# Fitting a minibinder to FlgN

Our target was FlgN from Aliiroseovarius: MTDQLTQLAVLAALQHDAAMAALARHNRDIEDLESCISDLRGLLYAAPASGSEDALPLSLASGHYGTWQRWVERELTKLNSDLARARAERDTFVRNARQAFGRKSATDALVCRAKQAKRTQARNRHEQSISQDPPGKNPLFF

We began with this 82-residue minibinder: MSKKKKRLSKKERKEYRKKRDKLYKKMDKAKNAEEYLNLSAEAIDVFLEQVEKDPEGTPEHSAEFMKKFPKYLDKTFEILSK

Computed backbone of the complex, before any changes:
Amino acid sequence: MTDQLTQLAVLAALQHDAAMAALARHNRDIEDLESCISDLRGLLYAAPASGSEDALPLSLASGHYGTWQRWVERELTKLNSDLARARAERDTFVRNARQAFGRKSATDALVCRAKQAKRTQARNRHEQSISQDPPGKNPLFF
Amino acid sequence: MSKKKKRLSKKERKEYRKKRDKLYKKMDKAKNAEEYLNLSAEAIDVFLEQVEKDPEGTPEHSAEFMKKFPKYLDKTFEILSK
């Protein structure tokens, strides 16, 4: 029984490690989306703020800036939607990690209690064996 | 002197056993590793809830759980080891 409970606790620890790794991967995906959005916003604001008209494509000089601006805005809208979805999904990953930790903690406690009960049982059997023996060879108690 | 936790009735123990048996049927039919792992975790959670509500019965609840769960435990370890 104690060996089976130990295997269960090892399984719960592995489940917790997997849930933490999944959360970490999801956090990296969120960070990547945030970086993409930041970079794209930087391109949009830097182009007008730079004042480098000579460096601009001919399409911007010929009045296509509105088309480029609309494309960037659509792309940002999509990325922000993806980010919002990823942030909402993060709550599920966090909840899963918390549940796995609770399971790990509970199974660890069960193993600890089972080991304590086994030690107490072994001590009680030892004490019963001593008390069943005649005291004749233990003169301290006479 | 507090009676904070009462023992589970035979009916309540049967309900926990039925709940786990439903999960085992789903595990036998599981289509992928993720579903199998989620069902495995849920079966453990059902057992842990039973123990929480009846801590004095932990040896009996553990023995009952470990009659069927070892088959699923071994496969779960195999999946997680990959």

The binder's second and third helices faced a largely helical site. The target's Leu8, Val10, Leu11 and Leu14 formed a greasy strip, and a neighboring patch ran from its Arg103 to Arg113. Every structure and binding outcome here was computed, not measured.

## Leu37Val and Pro59Asp

In the binder, helix 2's Leu37 grazed the target's Gln15, while helix 3's Pro59 had no steady partner. The substitutions enhanced predicted affinity, and both were kept. Their own contacts were unchanged, leaving the gain hard to explain, although the binder's Ala41 acquired a backbone hydrogen bond to the target's Arg103.

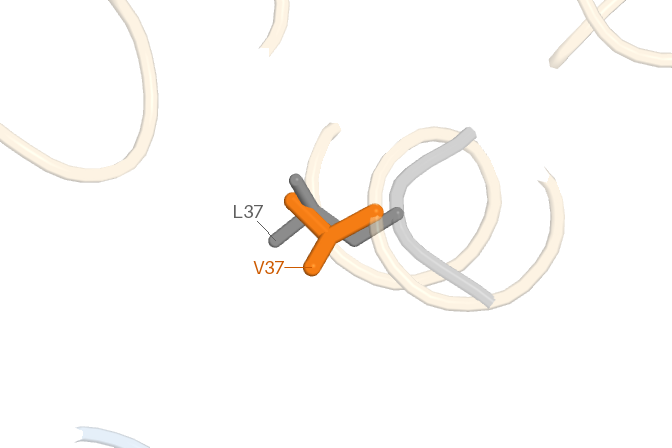
Leu37Val, with the old side chain gray and the new one orange; target residues, blue elsewhere, are too distant to be drawn. The close-ups each come from a single predicted structure, whose polar contacts are dashed; the discussion ignores those that don't recur across predictions.

## Phe65Gln and Thr76Ile

On helix 3, Phe65 rested against the target's Leu8, and Thr76 against its Leu11. Per the model, these mutations severely impaired recognition. No reliable pose emerged. Polar glutamine plausibly suited leucine poorly, but isoleucine may have contributed.

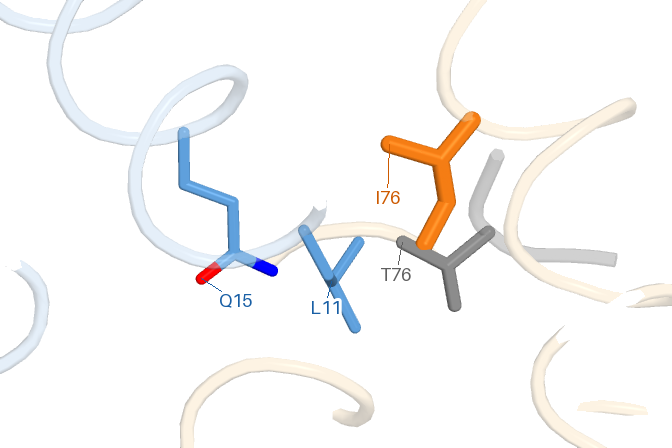
Thr76Ile beside the target's Leu11 and Gln15.

## Ala41Val and Phe77Trp

Ala41 supplied that backbone hydrogen bond, and helix 3's Phe77 covered the target's Val10, Leu11 and Leu14. With this pair, predicted binding suffered badly. The complex became uncertain, perhaps because one or both larger side chains crowded the interface.

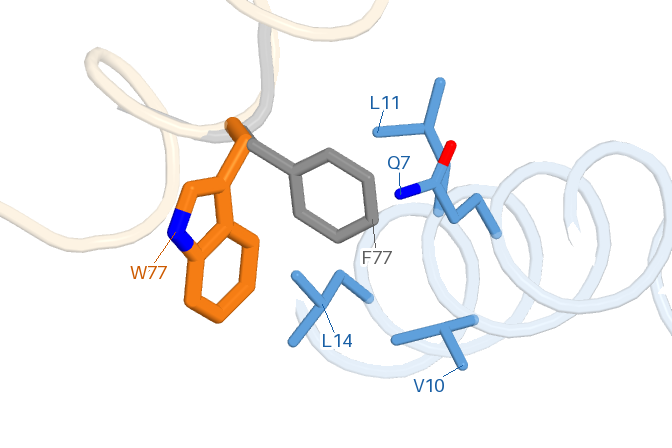
Phe77Trp laid onto the earlier pose, near the target's Gln7, Val10, Leu11 and Leu14.

## Ser62His and Pro70Asn

Ser62 touched the target's Met1, whereas Pro70, also in helix 3, lacked a steady contact. This candidate's modelled binding fell far below that of the best design so far. Without a dependable pose, we could not separate histidine's bulk from proline's removal.

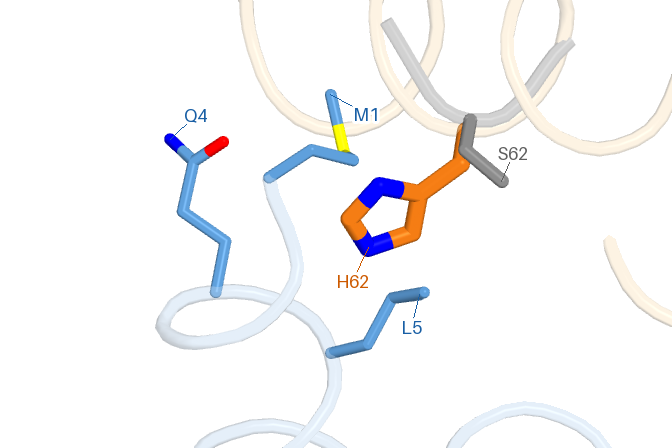
Ser62His laid onto the earlier pose, near the target's Met1, Gln4 and Leu5.

## Phe77Leu

Here only Phe77, lying over the target's greasy strip, changed. Afterward, predicted affinity was higher, and the mutation was carried forward. Leucine met the target's Val10 and Leu11 but released Leu14. The binder's Asp59 gained a salt bridge to the target's Arg113, and Met66 replaced Ser62 against the target's Met1. A smaller side chain may have let the helix settle better.

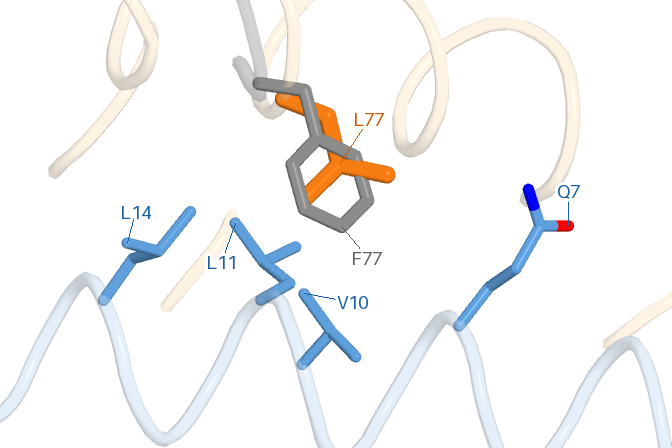
Phe77Leu among the target's Gln7, Val10, Leu11 and Leu14.

## Leu48Gly

Leu48, on helix 2, nestled against the target's Arg103, Ala106 and Thr107. The glycine substitution sharply reduced predicted affinity. No convincing pose remained, probably because glycine both removed the packing side chain and loosened the helix.

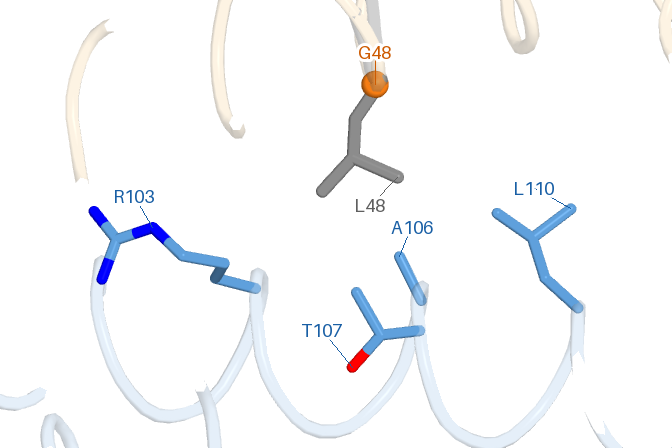
Leu48Gly laid onto the earlier pose, facing the target's Arg103, Ala106, Thr107 and Leu110.

## Phe65Trp

Phe65 still leaned on the target's Leu8. Per the model, tryptophan here greatly impaired recognition. The binder could not be placed reliably. Together with the glutamine candidate, this suggested a position needing both hydrophobicity and the right shape.

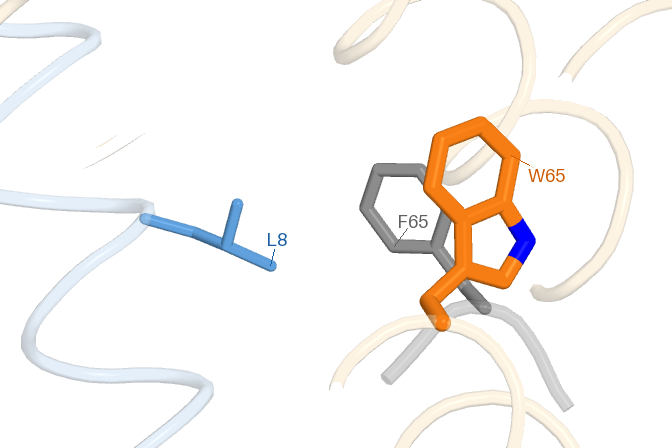
Phe65Trp beside the target's Leu8.

## Ser62Met and Leu80Trp

Ser62 now only brushed the target's Met1 and Leu5, while Leu80, late in helix 3, contacted its Leu14. With these mutations, predicted binding suffered. Methionine reached the target's Leu5, and tryptophan spread across Leu11, Leu14, Gln15 and Ala18. However, the binder lost Ala41's hydrogen bond and some packing by Phe69 and Leu77, so added bulk may have displaced existing contacts.

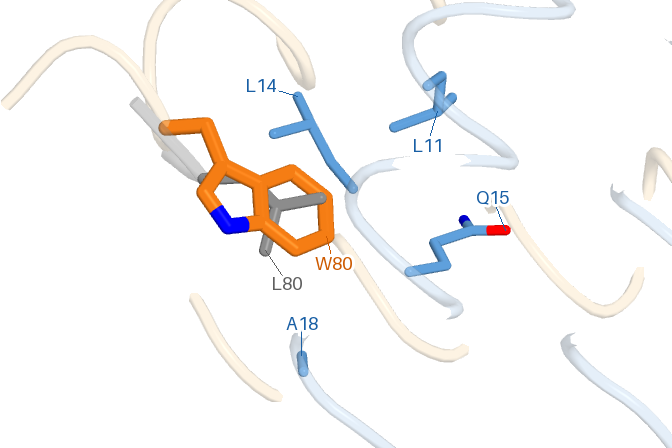
Leu80Trp across the target's Leu11, Leu14, Gln15 and Ala18.

## Ser40Arg and Asp45Thr

On helix 2, Ser40 hydrogen-bonded to the target's Gln15, and Asp45 formed a salt bridge with its Arg103. In the prediction, this candidate greatly underperformed the best design so far. The binder adopted another pose, with arginine skimming the target's Leu43 and threonine its Leu60 and His64. Those lost polar partnerships had probably helped fix the orientation.

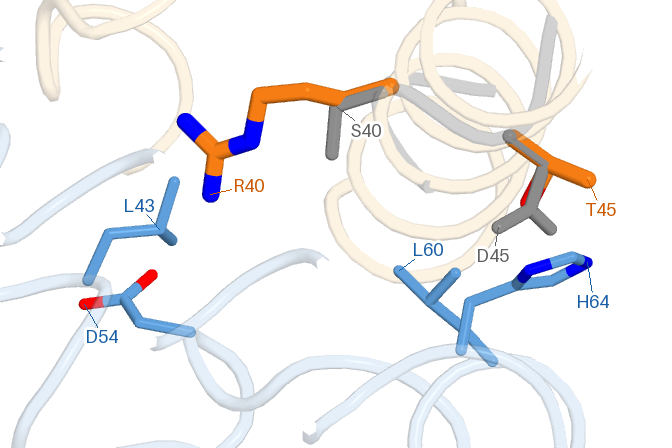
Ser40Arg and Asp45Thr, with the old binder laid onto the new pose, near the target's Leu43, Asp54, Leu60 and His64.

## Asp74Glu and Leu80Ala

Helix 3's Asp74 grazed the target's Gln7, and Leu80 sat against its Leu14. After these mutations, predicted affinity was about the same, and neither was kept. Glutamate found no steady partner, but alanine still reached the target's Leu14, suggesting that bulk was dispensable here. Ala41's hydrogen bond and Phe69's contact with the target's Leu11 disappeared without evident cost.

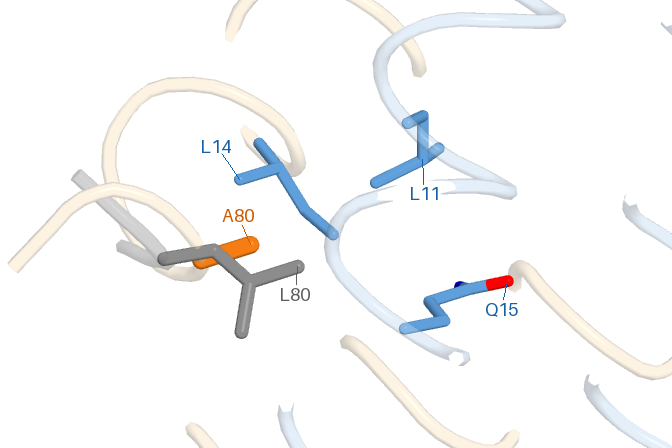
Leu80Ala near the target's Leu11, Leu14 and Gln15.

## Val37Leu and Leu77Ala

Val37 lightly touched the target's Gln15, while Leu77 lay against its Val10 and Leu11. The substitutions reduced predicted affinity. Leucine had no steady contact, and alanine only skimmed the target's Leu11 and Leu14. Helix 2 lost the Ser40 and Ala41 hydrogen bonds and Ile44's contact with the target's Leu11, perhaps reflecting a shift that either mutation could have caused.

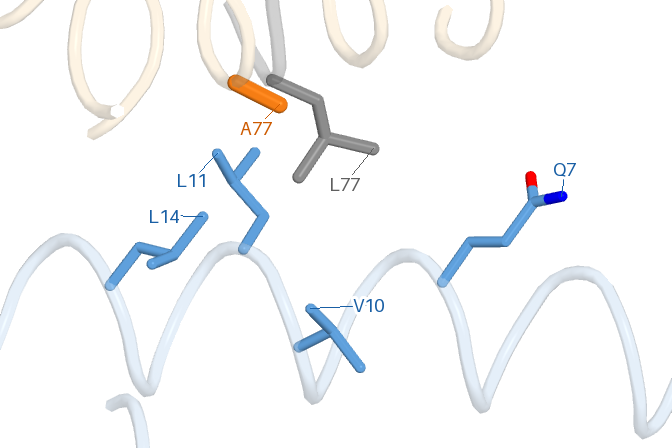
Leu77Ala facing the target's Gln7, Val10, Leu11 and Leu14.

## Asp45Glu and Leu77Tyr

Asp45 paired with the target's Arg103, and Leu77 with its Val10 and Leu11. Per the model, this combination probably impaired recognition. Glutamate preserved the salt bridge, but tyrosine packed against the target's Leu14 instead, and the binder's Ala41, Ile44 and Met66 lost contacts. The ring may have fitted poorly, though glutamate's extra length could also have mattered.

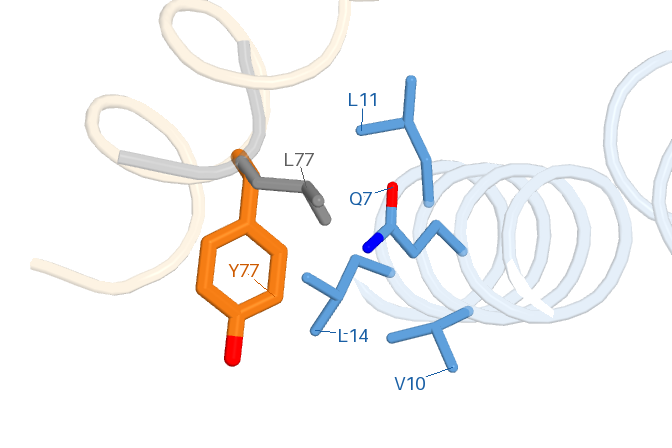
Leu77Tyr near the target's Gln7, Val10, Leu11 and Leu14.

## Thr58Ile and Phe69Leu

In helix 3, Thr58 met the target's Arg113, and Phe69 bridged its Leu8 and Leu11. With this pair, predicted binding suffered heavily. No trustworthy pose appeared. Losing a hydroxyl beside arginine, or a broad ring over the leucines, could explain it.

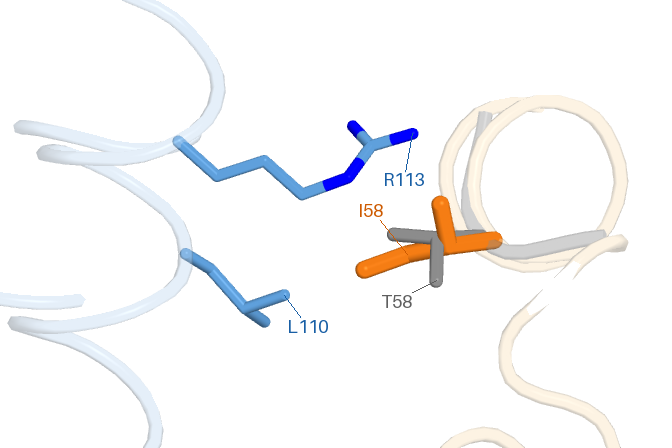
Thr58Ile laid onto the earlier pose, near the target's Leu110 and Arg113.

## Ala63Arg

Ala63, on helix 3, scarcely reached the target's Met1. The arginine candidate's modelled binding underperformed the best design so far. Arginine packed against that methionine, but Ala41's hydrogen bond vanished. A new peripheral contact may have come at the expense of the fit elsewhere.

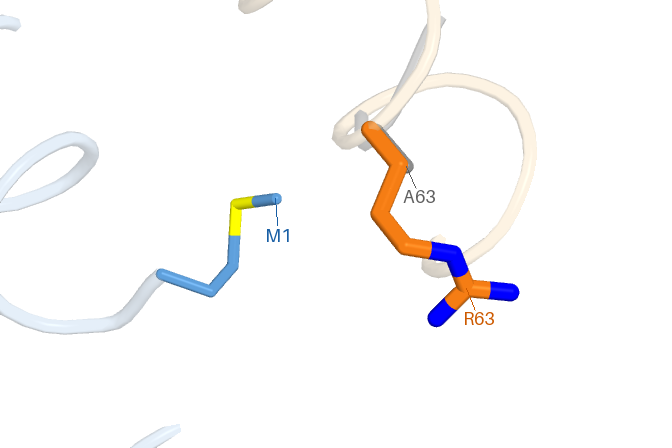
Ala63Arg beside the target's Met1.

## Thr76Ser and Ser81Lys

Thr76 contacted the target's Leu11, while Ser81, near the binder's end, brushed its Leu14. After these mutations, predicted affinity was higher, and both were retained. Serine kept its contact, and lysine packed against the target's Leu14, presumably through its hydrocarbon stem. Neither mutation was tested alone, so the credit belonged to the pair.

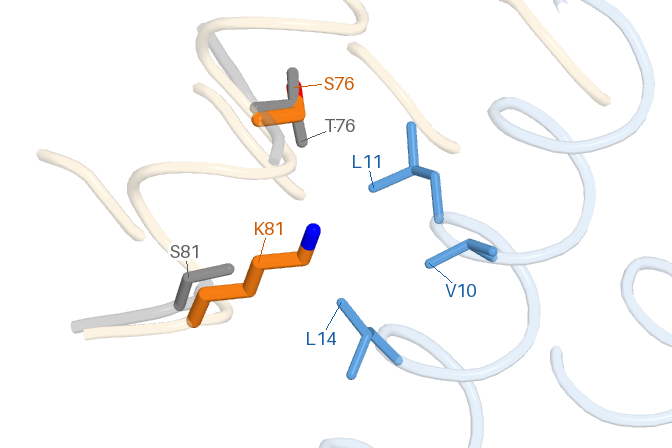
Thr76Ser and Ser81Lys beside the target's Val10, Leu11 and Leu14.

## Ala41Gln and Leu48Phe

Ala41's backbone bonded to the target's Arg103, and Leu48 lay against its Arg103, Ala106 and Thr107. The substitutions reduced predicted affinity. Glutamine packed against the target's Gln15 and Arg103 without that bond, and phenylalanine traded Arg103 for Leu110. The binder's Ile44 and Phe47 lost contacts with the greasy strip, suggesting that extra bulk had pushed helix 2 away.

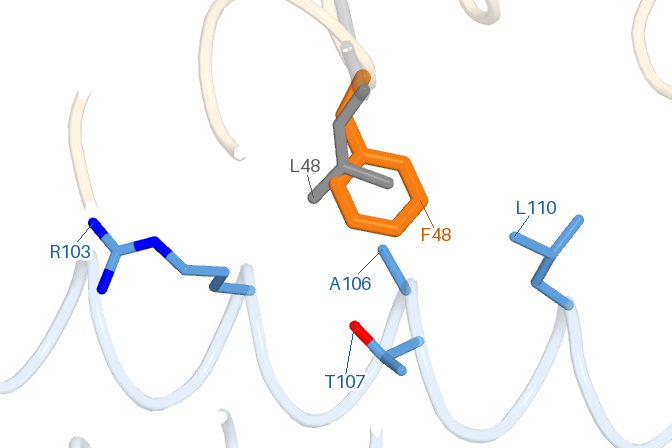
Leu48Phe near the target's Arg103, Ala106, Thr107 and Leu110.

## Leu48Ile and Leu77Ala

Leu48 held those same partners, while Leu77 now touched the target's Gln7, Val10 and Leu11. Per the model, these mutations probably left recognition intact, and neither was adopted. Isoleucine retained the target's Arg103 and Ala106, while alanine merely grazed its Leu11 and Leu14. Apparently a leucine-sized replacement sufficed at 48, and a small residue at 77 was tolerable in this setting.

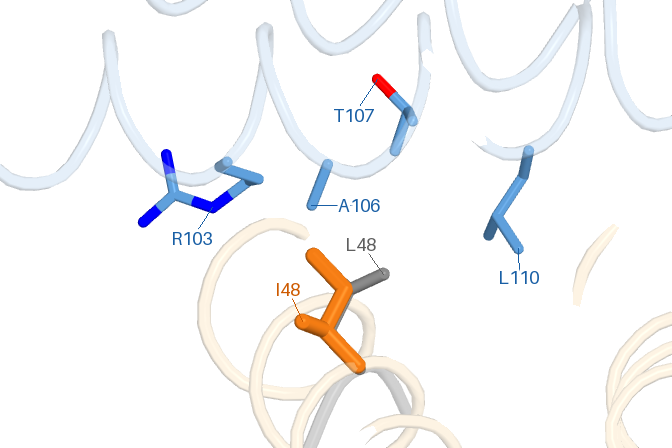
Leu48Ile facing the target's Arg103, Ala106, Thr107 and Leu110.

## The resulting design

The best design overall carried Leu37Val, Pro59Asp, Thr76Ser, Phe77Leu and Ser81Lys. Its interface was modelled with confidence, and its predicted binding far exceeded the starting design's.

Its sequence was: MSKKKKRLSKKERKEYRKKRDKLYKKMDKAKNAEEYVNLSAEAIDVFLEQVEKDPEGTDEHSAEFMKKFPKYLDKSLEILKK

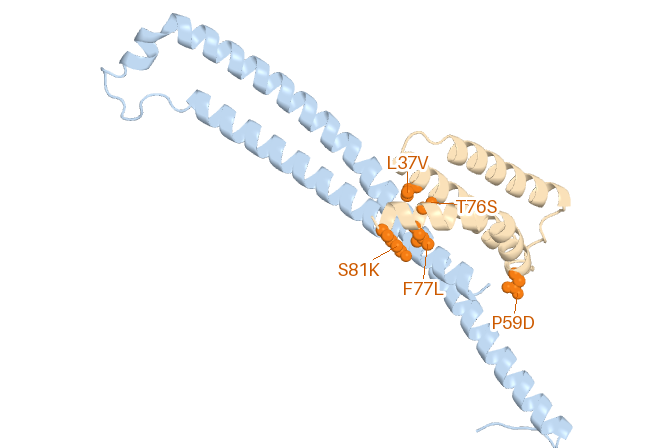
The final complex, with the target pale blue, the binder pale orange and the changed side chains as orange spheres.

## What this target wants

The predictions favored hydrophobic cover for the target's Leu8 and Leu11, supplied by the binder's Ile44, Phe47, Phe65, Met66, Phe69 and Leu73. They also favored a medium aliphatic residue at binder position 48, against the target's Arg103 and Ala106. The preferred polar arrangement paired Asp45 and Ala41's backbone with the target's Arg103, and Ser40 with its Gln15.

Toward the end of the binder's helix 3, they favored leucine over aromatic rings at 77, and serine at 76 together with lysine at 81, while 80 tolerated alanine. They argued against glycine at 48, replacing Phe65, arginine at 63, and combinations adding bulk at 41 or 62, where extra contacts repeatedly failed to improve predicted binding.